The target is a CdiI immunity protein domain-containing protein from Sphingomonas: MTHSLTSTEQVLGGYLHQDWPGEFSTVDAAVAAMINAEPRSLREAAVSEIDALLARETDEARLRTILTDEAGCYYNPASEGSSYRDWLSGLVVRLAR

The starting binder is a nanobody: QVQLVESGGGLVQAGGSLRLSCAASRSNVNIRLMGWYRQAPGKQRELVADILDTGRIFYADSVKGRFTIARDNAKNTAYLQMNSLKPEDTAVYYCNAVEGTNPGDELWGQGTQVTVSS

Computed backbone of the complex, before any changes:
Amino acid sequence: MTHSLTSTEQVLGGYLHQDWPGEFSTVDAAVAAMINAEPRSLREAAVSEIDALLARETDEARLRTILTDEAGCYYNPASEGSSYRDWLSGLVVRLAR
Amino acid sequence: QVQLVESGGGLVQAGGSLRLSCAASRSNVNIRLMGWYRQAPGKQRELVADILDTGRIFYADSVKGRFTIARDNAKNTAYLQMNSLKPEDTAVYYCNAVEGTNPGDELWGQGTQVTVSS
């Protein structure tokens, strides 16, 4: 059984992992590295998963828990004055490019 | 064969506004992504704003809060409203569209000069 964020975990978990600040100087650098390394088919699958997530979850605390536990994403957008909802919405556009 | 037709550039004083338009030549095709890049002399081309067919938007940090992108999916037309223009916004602005999910389906406009005088 495929969980709902399988492709999202593949594009985020290896880049925004628990120790990501030791590997990437900024979240933007981590995302750029992912886009350059990961195939478009996987990135489009992640787009679909994130769109569905944003449609079903309106609570920021739930989004934080889901992104950390299911997608392996340890970046917290609040550290830069943003929300998970806003950050994920912009990420979807970058992934689709 | 889809082409992009751009309009709306020009010369404006700092603090002014311009509106760019970009229309695909056919309205019966699905355009996944529309947006603008810009390139100033001697600089690399940079993404300014993108909008998906779902309505999700991305802005570069340098234009956030000043530029607004919108699209009319029925007409396959995108608009970039540029407010509070600064001299550093001076560049050639290129409309870009992606017809599908494949990178080879990318379309480029001819470019539109925007010049912001101090």

The site is mostly helical. It includes target G90, V92, V93 and A96, with S89 and the charged R40, E44, D51 and R94 around them, and R97 at the end of the chain. The nanobody meets it with all three CDR loops and some framework. Residues are numbered sequentially along each chain. All structures and binding outcomes here are computed, not measured.

## Mutant 1: R56N

Binder R56, in CDR2, forms a salt bridge with target D51, hydrogen-bonds to S89 and packs against V92. When you put R56N into the binder, predicted affinity falls sharply, and no reliable complex emerges. Asparagine lacks arginine's charge and reach, but without a structure the cause is uncertain. The starting design remains the current lead.

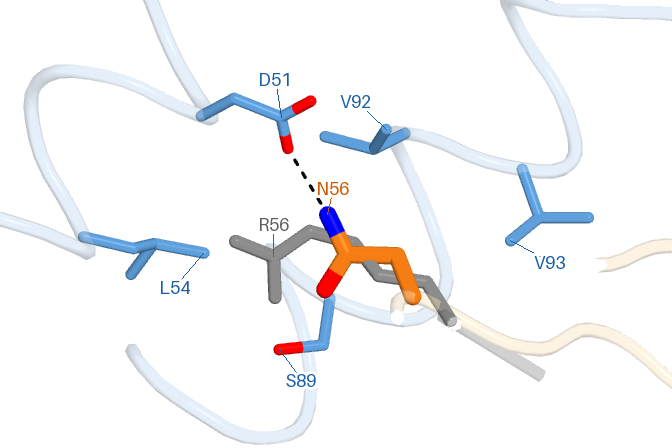
R56N near target D51, S89 and V92, with the old side chain gray, the new one orange and target residues blue. Dashes in these pictures mark polar contacts in a single prediction; only those that persist from model to model count as bonds in the text.

## Mutant 2: R56H

Histidine now replaces the arginine that reaches target D51, S89 and V92. R56H is predicted to be about binding-neutral and is not kept. H56 makes no lasting contact, the pose shifts, and binder Y37 loses its hydrogen bond to target R97. The salt bridge thus appears dispensable, so its loss alone cannot explain R56N.

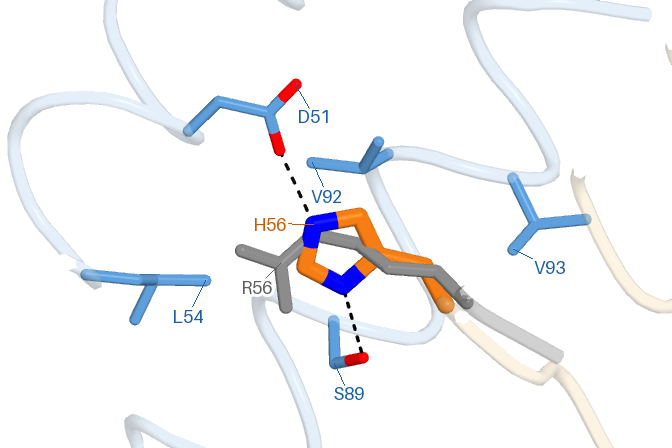
R56H with target D51, S89 and V92.

## Mutant 3: R32G and F58R

Binder R32, in CDR1, pairs with target E44, while F58, in CDR2, lies against G90, V93 and R94. For the R32G/F58R variant, predicted binding deteriorates severely, with no dependable pose. Glycine removes a charge partner, and arginine brings positive charge to a largely nonpolar patch beside target R94. Either could be responsible.

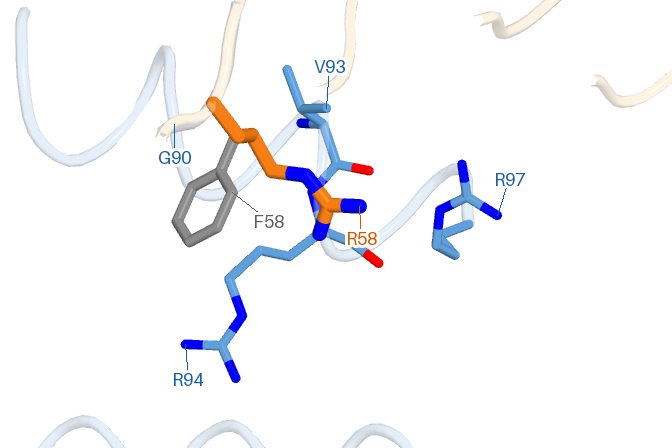
F58R, laid onto the earlier pose, with target G90, V93 and R94.

## Mutant 4: F58L

Here only the ring against target G90, V93 and R94 is replaced. With F58L in the binder, predicted affinity rises, and this mutant becomes the current lead. Leucine touches the same residues, so the patch seems to accept a nonaromatic hydrophobic side chain. The contacts do not reveal why it does better.

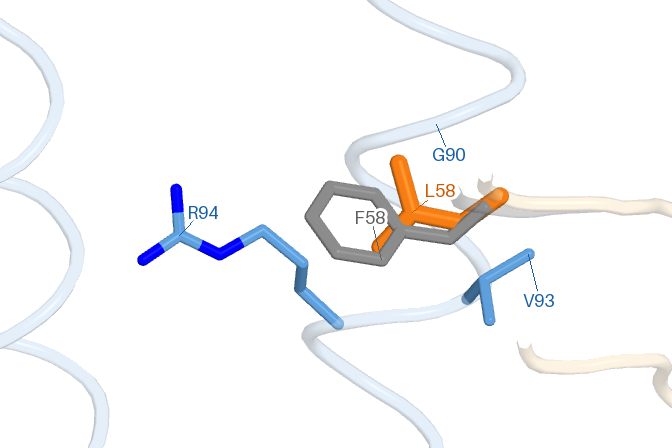
F58L with target G90, V93 and R94.

## Mutant 5: D50E, L52M and E106Y

Binder D50, in CDR2, and E106, in CDR3, both form salt bridges with target R97. D50 also touches V93, and binder L52 covers V93 and A96. The D50E/L52M/E106Y combination is a large predicted loss for binding and yields no trustworthy complex. Lengthening one acid and removing the other may disrupt the pairing with R97, though methionine could also contribute.

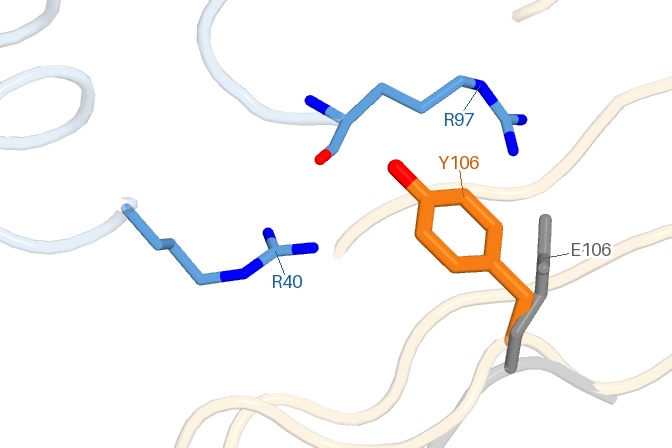
E106Y, laid onto the earlier pose, with target R40 and R97.

## Mutant 6: L33F and D50Y

Binder L33, in CDR1, packs against target R97, the arginine that D50 pairs with. For the L33F/D50Y variant, computed binding deteriorates greatly, and the pose is unresolved. The added rings may crowd R97 while depriving it of a negative partner, but their effects cannot be separated.

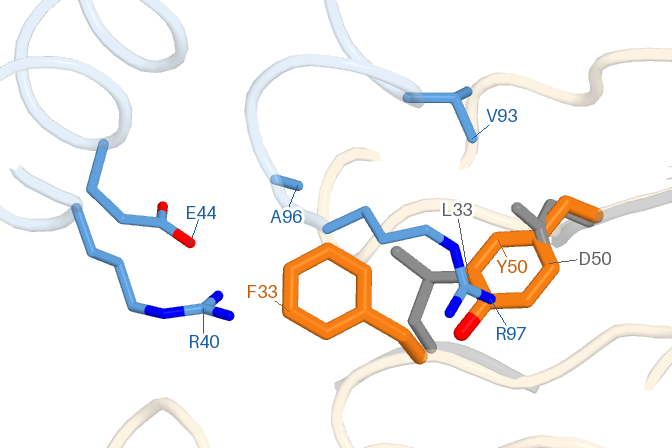
D50Y and L33F, laid onto the earlier pose, with target V93, A96 and R97.

## Mutant 7: R56S

A small polar residue replaces the arginine spanning target D51, S89 and V92. When you put R56S into the current lead, predicted affinity roughly holds, and the lead stands. S56 rests against target S89, and the backbone of binder I57 gains a hydrogen bond to it, while Y37 lets go of target R97. The new bond may offset some of the losses.

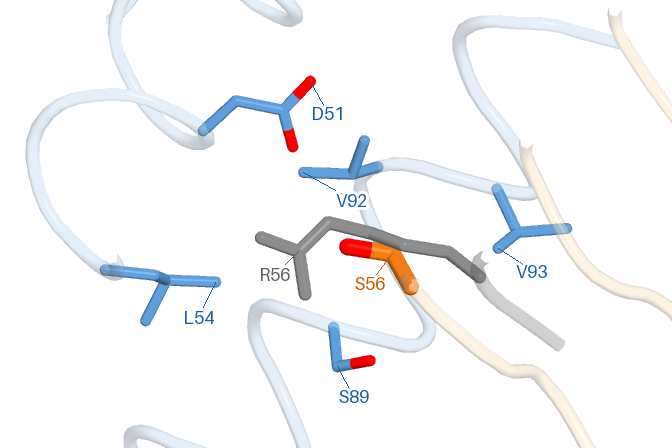
R56S with target D51, S89 and V92.

## Mutant 8: R32H and N102W

Binder R32 pairs with target E44, whereas N102, in CDR3, only grazes R40. Together, R32H and N102W are a predicted loss for binding. H32 merely brushes target A96. W102 spreads across target R40, R43, E44, V47, L95 and A96, and hydrogen-bonds to the A96 backbone. Losing the salt bridge may outweigh all this packing, although the tryptophan could carry its own cost.

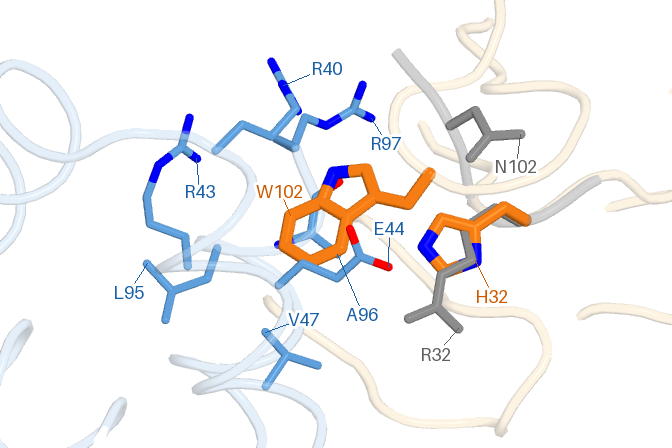
N102W and R32H, with the old binder laid onto the new pose, near target R40, E44, V47 and A96.

## Mutant 9: V98K

Binder V98, in CDR3, has only marginal contact with target R97. For the V98K variant, binding is predicted to improve, making it the current lead. Lysine packs along R97 and hydrogen-bonds to its backbone, while binder R56 adds packing on target L54 and S89. The longer reach apparently compensates for placing a positive charge near target R40.

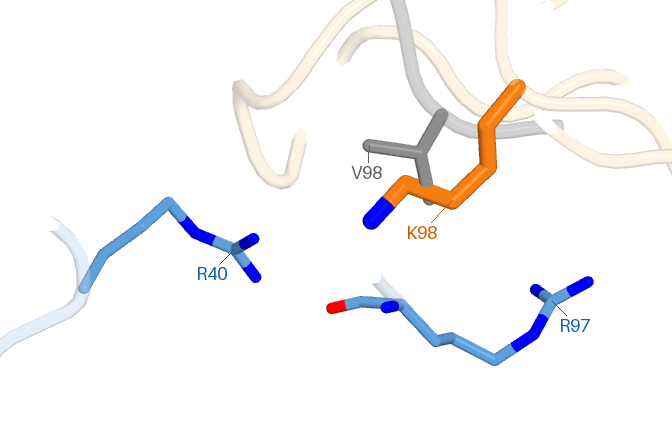
V98K with target R40 and R97.

## Mutant 10: D50I

Binder D50 touches target V93 and pairs with R97. When you put D50I into the current lead, predicted affinity falls. Isoleucine packs against both residues but cannot form the salt bridge, and binder L33 loses a contact it had with target A96. Nonpolar contact seems a poor substitute for charge here.

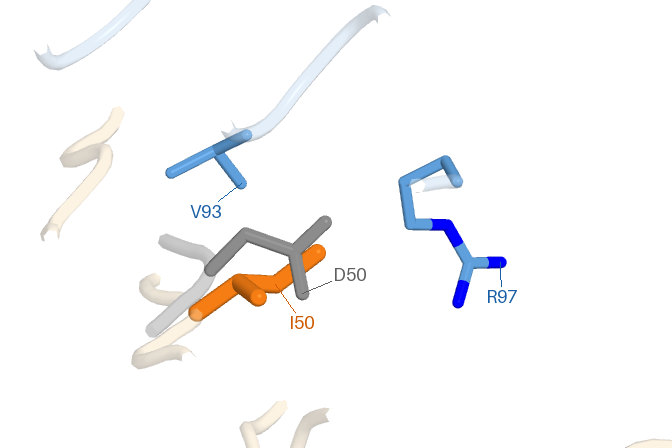
D50I with target V93 and R97.

## Mutant 11: I57T

Binder I57, in CDR2, skims target S89, G90 and V93. I57T is computed to be essentially binding-neutral, so the lead is unchanged. Threonine sits just as lightly against them, suggesting that this side chain contributes little.

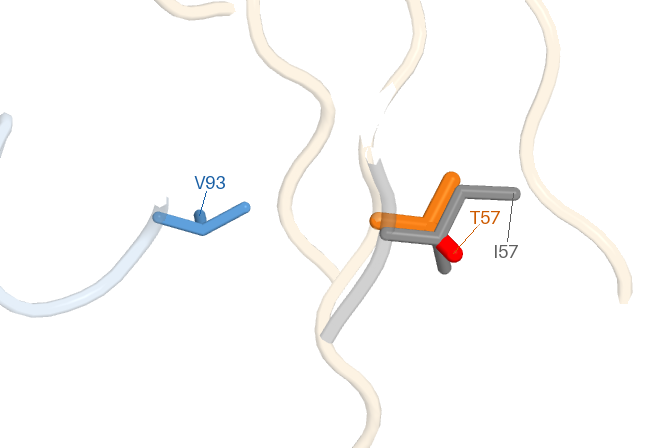
I57T with target V93.

## Mutant 12: I57T, G100E and G104D

The replacement at the lightly touching position 57 now joins replacements of binder G100 and G104, CDR3 glycines with no persistent target contact. For the I57T/G100E/G104D variant, predicted binding improves, and all three pass into the current lead. D104 forms a salt bridge with target R40, while E100 finds no steady partner and T57 stays peripheral. Since I57T alone was neutral, the CDR3 pair probably matters more. The new salt bridge is a plausible cause, but it is not tested separately.

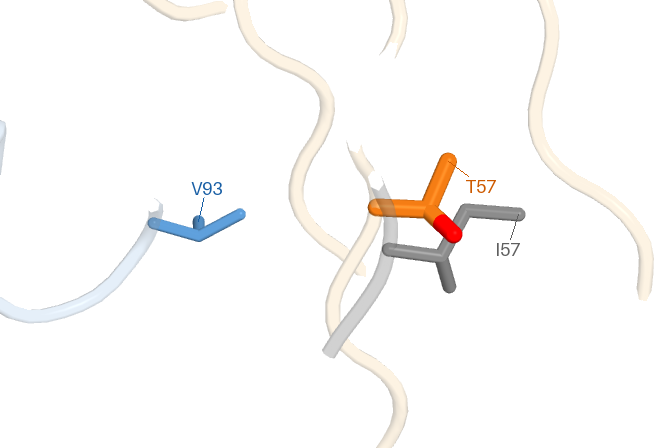
I57T, one of this mutant's replacements, with target V93.

## Mutant 13: T54N and R56Q

Binder T54, in CDR2, just reaches target D51. R56 pairs with D51 and also contacts target L54, S89 and V92. With T54N and R56Q in the binder, predicted affinity falls. Both amides hydrogen-bond to D51, and Q56 retains V92, but the salt bridge and the L54 and S89 contacts disappear. Because histidine and serine were tolerated at 56, the missing charge is an incomplete explanation.

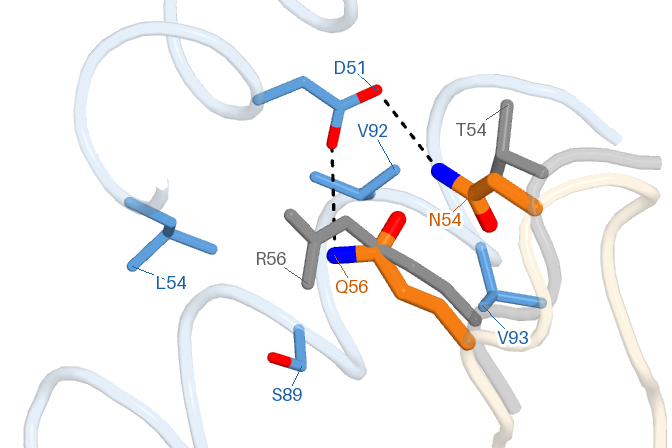
R56Q and T54N with target D51, L54, S89 and V92.

## Mutant 14: D50P

Proline replaces the aspartate that touches target V93 and pairs with R97. D50P is a major predicted loss for binding. P50 keeps only the V93 contact, and the salt bridges from binder D104 to target R40 and from E106 to R97 also vanish. Proline removes the charge and restricts the backbone, which may explain why the damage spreads further than with isoleucine.

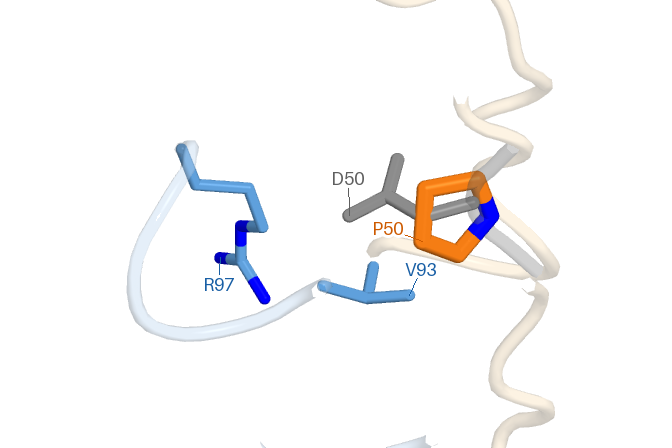
D50P with target V93 and R97.

## Mutant 15: N96W, K98E and D104E

In CDR3, binder N96 hydrogen-bonds to target R97, K98 holds the R97 backbone and packs against that residue, and D104 pairs with R40. For the N96W/K98E/D104E variant, modelled binding deteriorates steeply. W96 and E104 have no stable contacts, E98 hardly reaches the target, and binder E106 loses its salt bridge with R97. No single replacement can be blamed, but acids near arginines evidently need suitable geometry as well as charge.

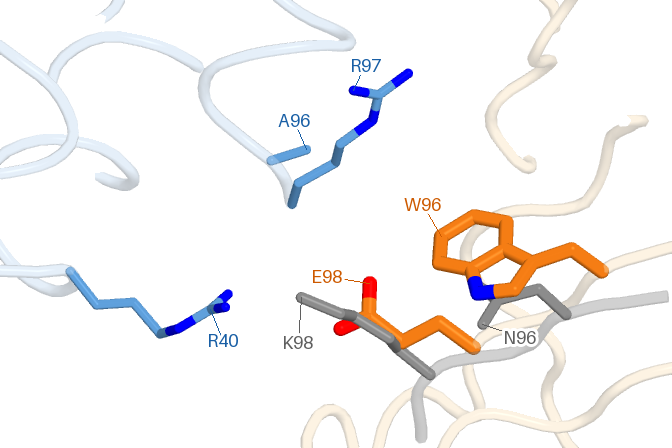
K98E and N96W with target R40, A96 and R97.

## Mutant 16: T57I and L58N

Binder T57 skims the target, while L58 covers target G90, V93 and R94. When you put T57I and L58N into the current lead, predicted affinity drops sharply and no credible pose remains. Isoleucine and threonine were interchangeable at 57 earlier, so suspicion falls on L58N. Asparagine is close to leucine in size, but its polar amide is probably ill suited to this patch.

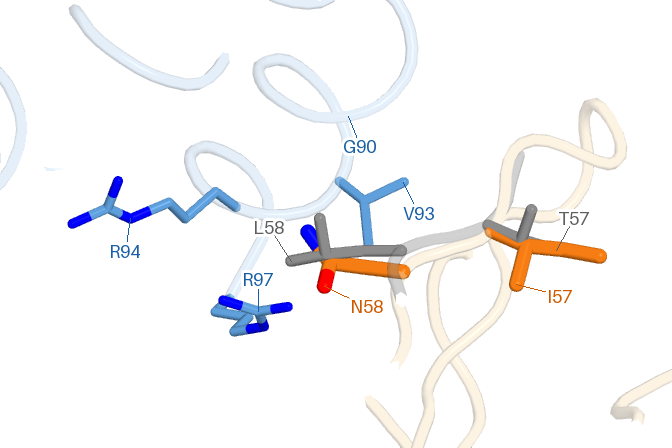
L58N and T57I with target G90, V93 and R94.

## Mutant 17: L52T

In the current lead, binder L52 packs against target V92, V93 and A96. L52T is expected to be roughly binding-neutral and is not adopted. Threonine retains only V93. Binder T54 and R56 gain hydrogen bonds to target D51, while R56 loses its bond to S89 and Y37 releases R97. These exchanges may approximately cancel.

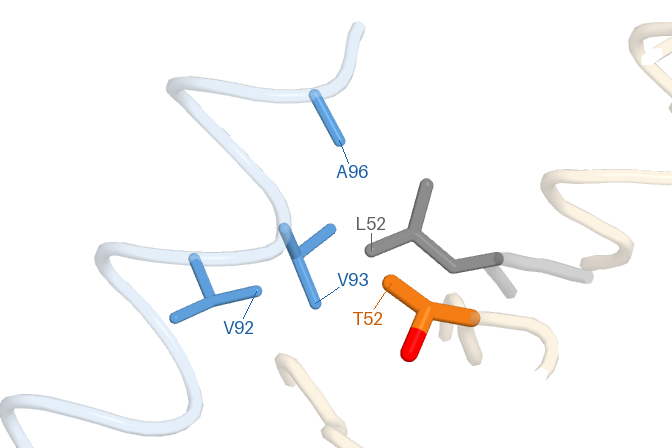
L52T with target V92, V93 and A96.

## Mutant 18: R32Q

This time the salt bridge from binder R32 to target E44 is the only one edited. For the R32Q variant, predicted binding deteriorates. Neutral glutamine no longer engages E44 and only grazes target A96. This supports a role for the charge pair, whose removal may also have hurt the R32G and R32H combinations.

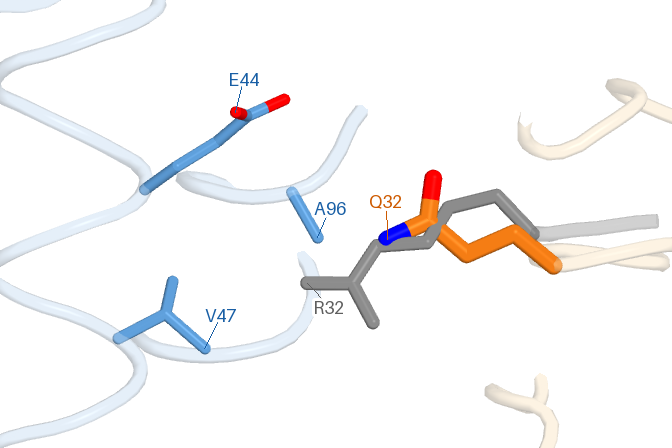
R32Q with target E44, V47 and A96.

## Mutant 19: L58W and D104Y

Binder L58 lies on target G90, V93 and R94, and D104 pairs with R40. When you put L58W and D104Y into the binder, predicted affinity rises, giving a new lead. W58 covers the same patch, while Y104 trades the salt bridge for packing against R40. Binder D50 adds packing on target R97 as Y37 and K98 lose theirs, and binder D61 comes near the like-charged target D28. Broad rings can lie well against arginine side chains, which may explain the gain, but neither replacement can be credited alone.

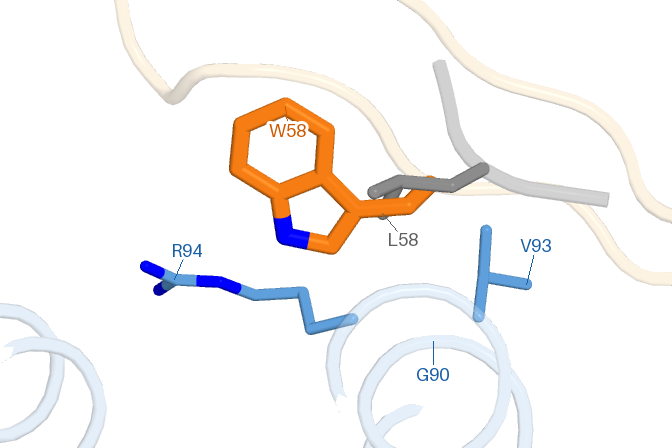
L58W with target G90, V93 and R94.

## What the predictions favor

Mutant 19 is the best design overall, with a confidently modelled interface and much better predicted binding than the start. Relative to the starting nanobody, it carries I57T, F58W, V98K, G100E and G104Y.

Its sequence is: QVQLVESGGGLVQAGGSLRLSCAASRSNVNIRLMGWYRQAPGKQRELVADILDTGRTWYADSVKGRFTIARDNAKNTAYLQMNSLKPEDTAVYYCNAKEETNPYDELWGQGTQVTVSS

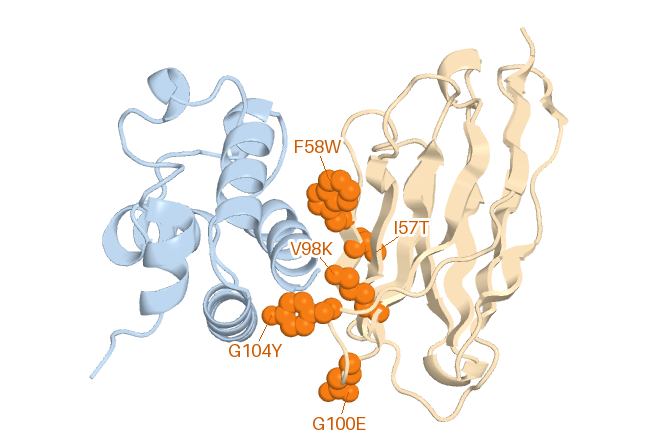
The whole final complex, with the target pale blue, the binder pale orange and side chains that differ from the start as orange spheres.

The predictions favor a binder that surrounds target R97. Binder D50 and E106 supply negative charge, N96 a hydrogen bond, L33 packing, and K98 a bond to the backbone. Aspartate at 50 has direct support from single replacements, as does lysine at 98, despite the positive charges nearby.

They also favor a hydrophobic side chain at binder 58, such as leucine or tryptophan, over target G90, V93 and R94, and arginine at 32 opposite target E44. Beside target R40, both aspartate and tyrosine at binder 104 appear in improved combinations. Binder 52 and 57 tolerate threonine. Position 56 accepts serine or histidine, though nothing tried there improves on arginine.

The changes to avoid, by these predictions, are removing the charge at binder 32 or 50, placing a polar or charged residue at 58, using asparagine at 56, and disturbing several partners of target R97 at once.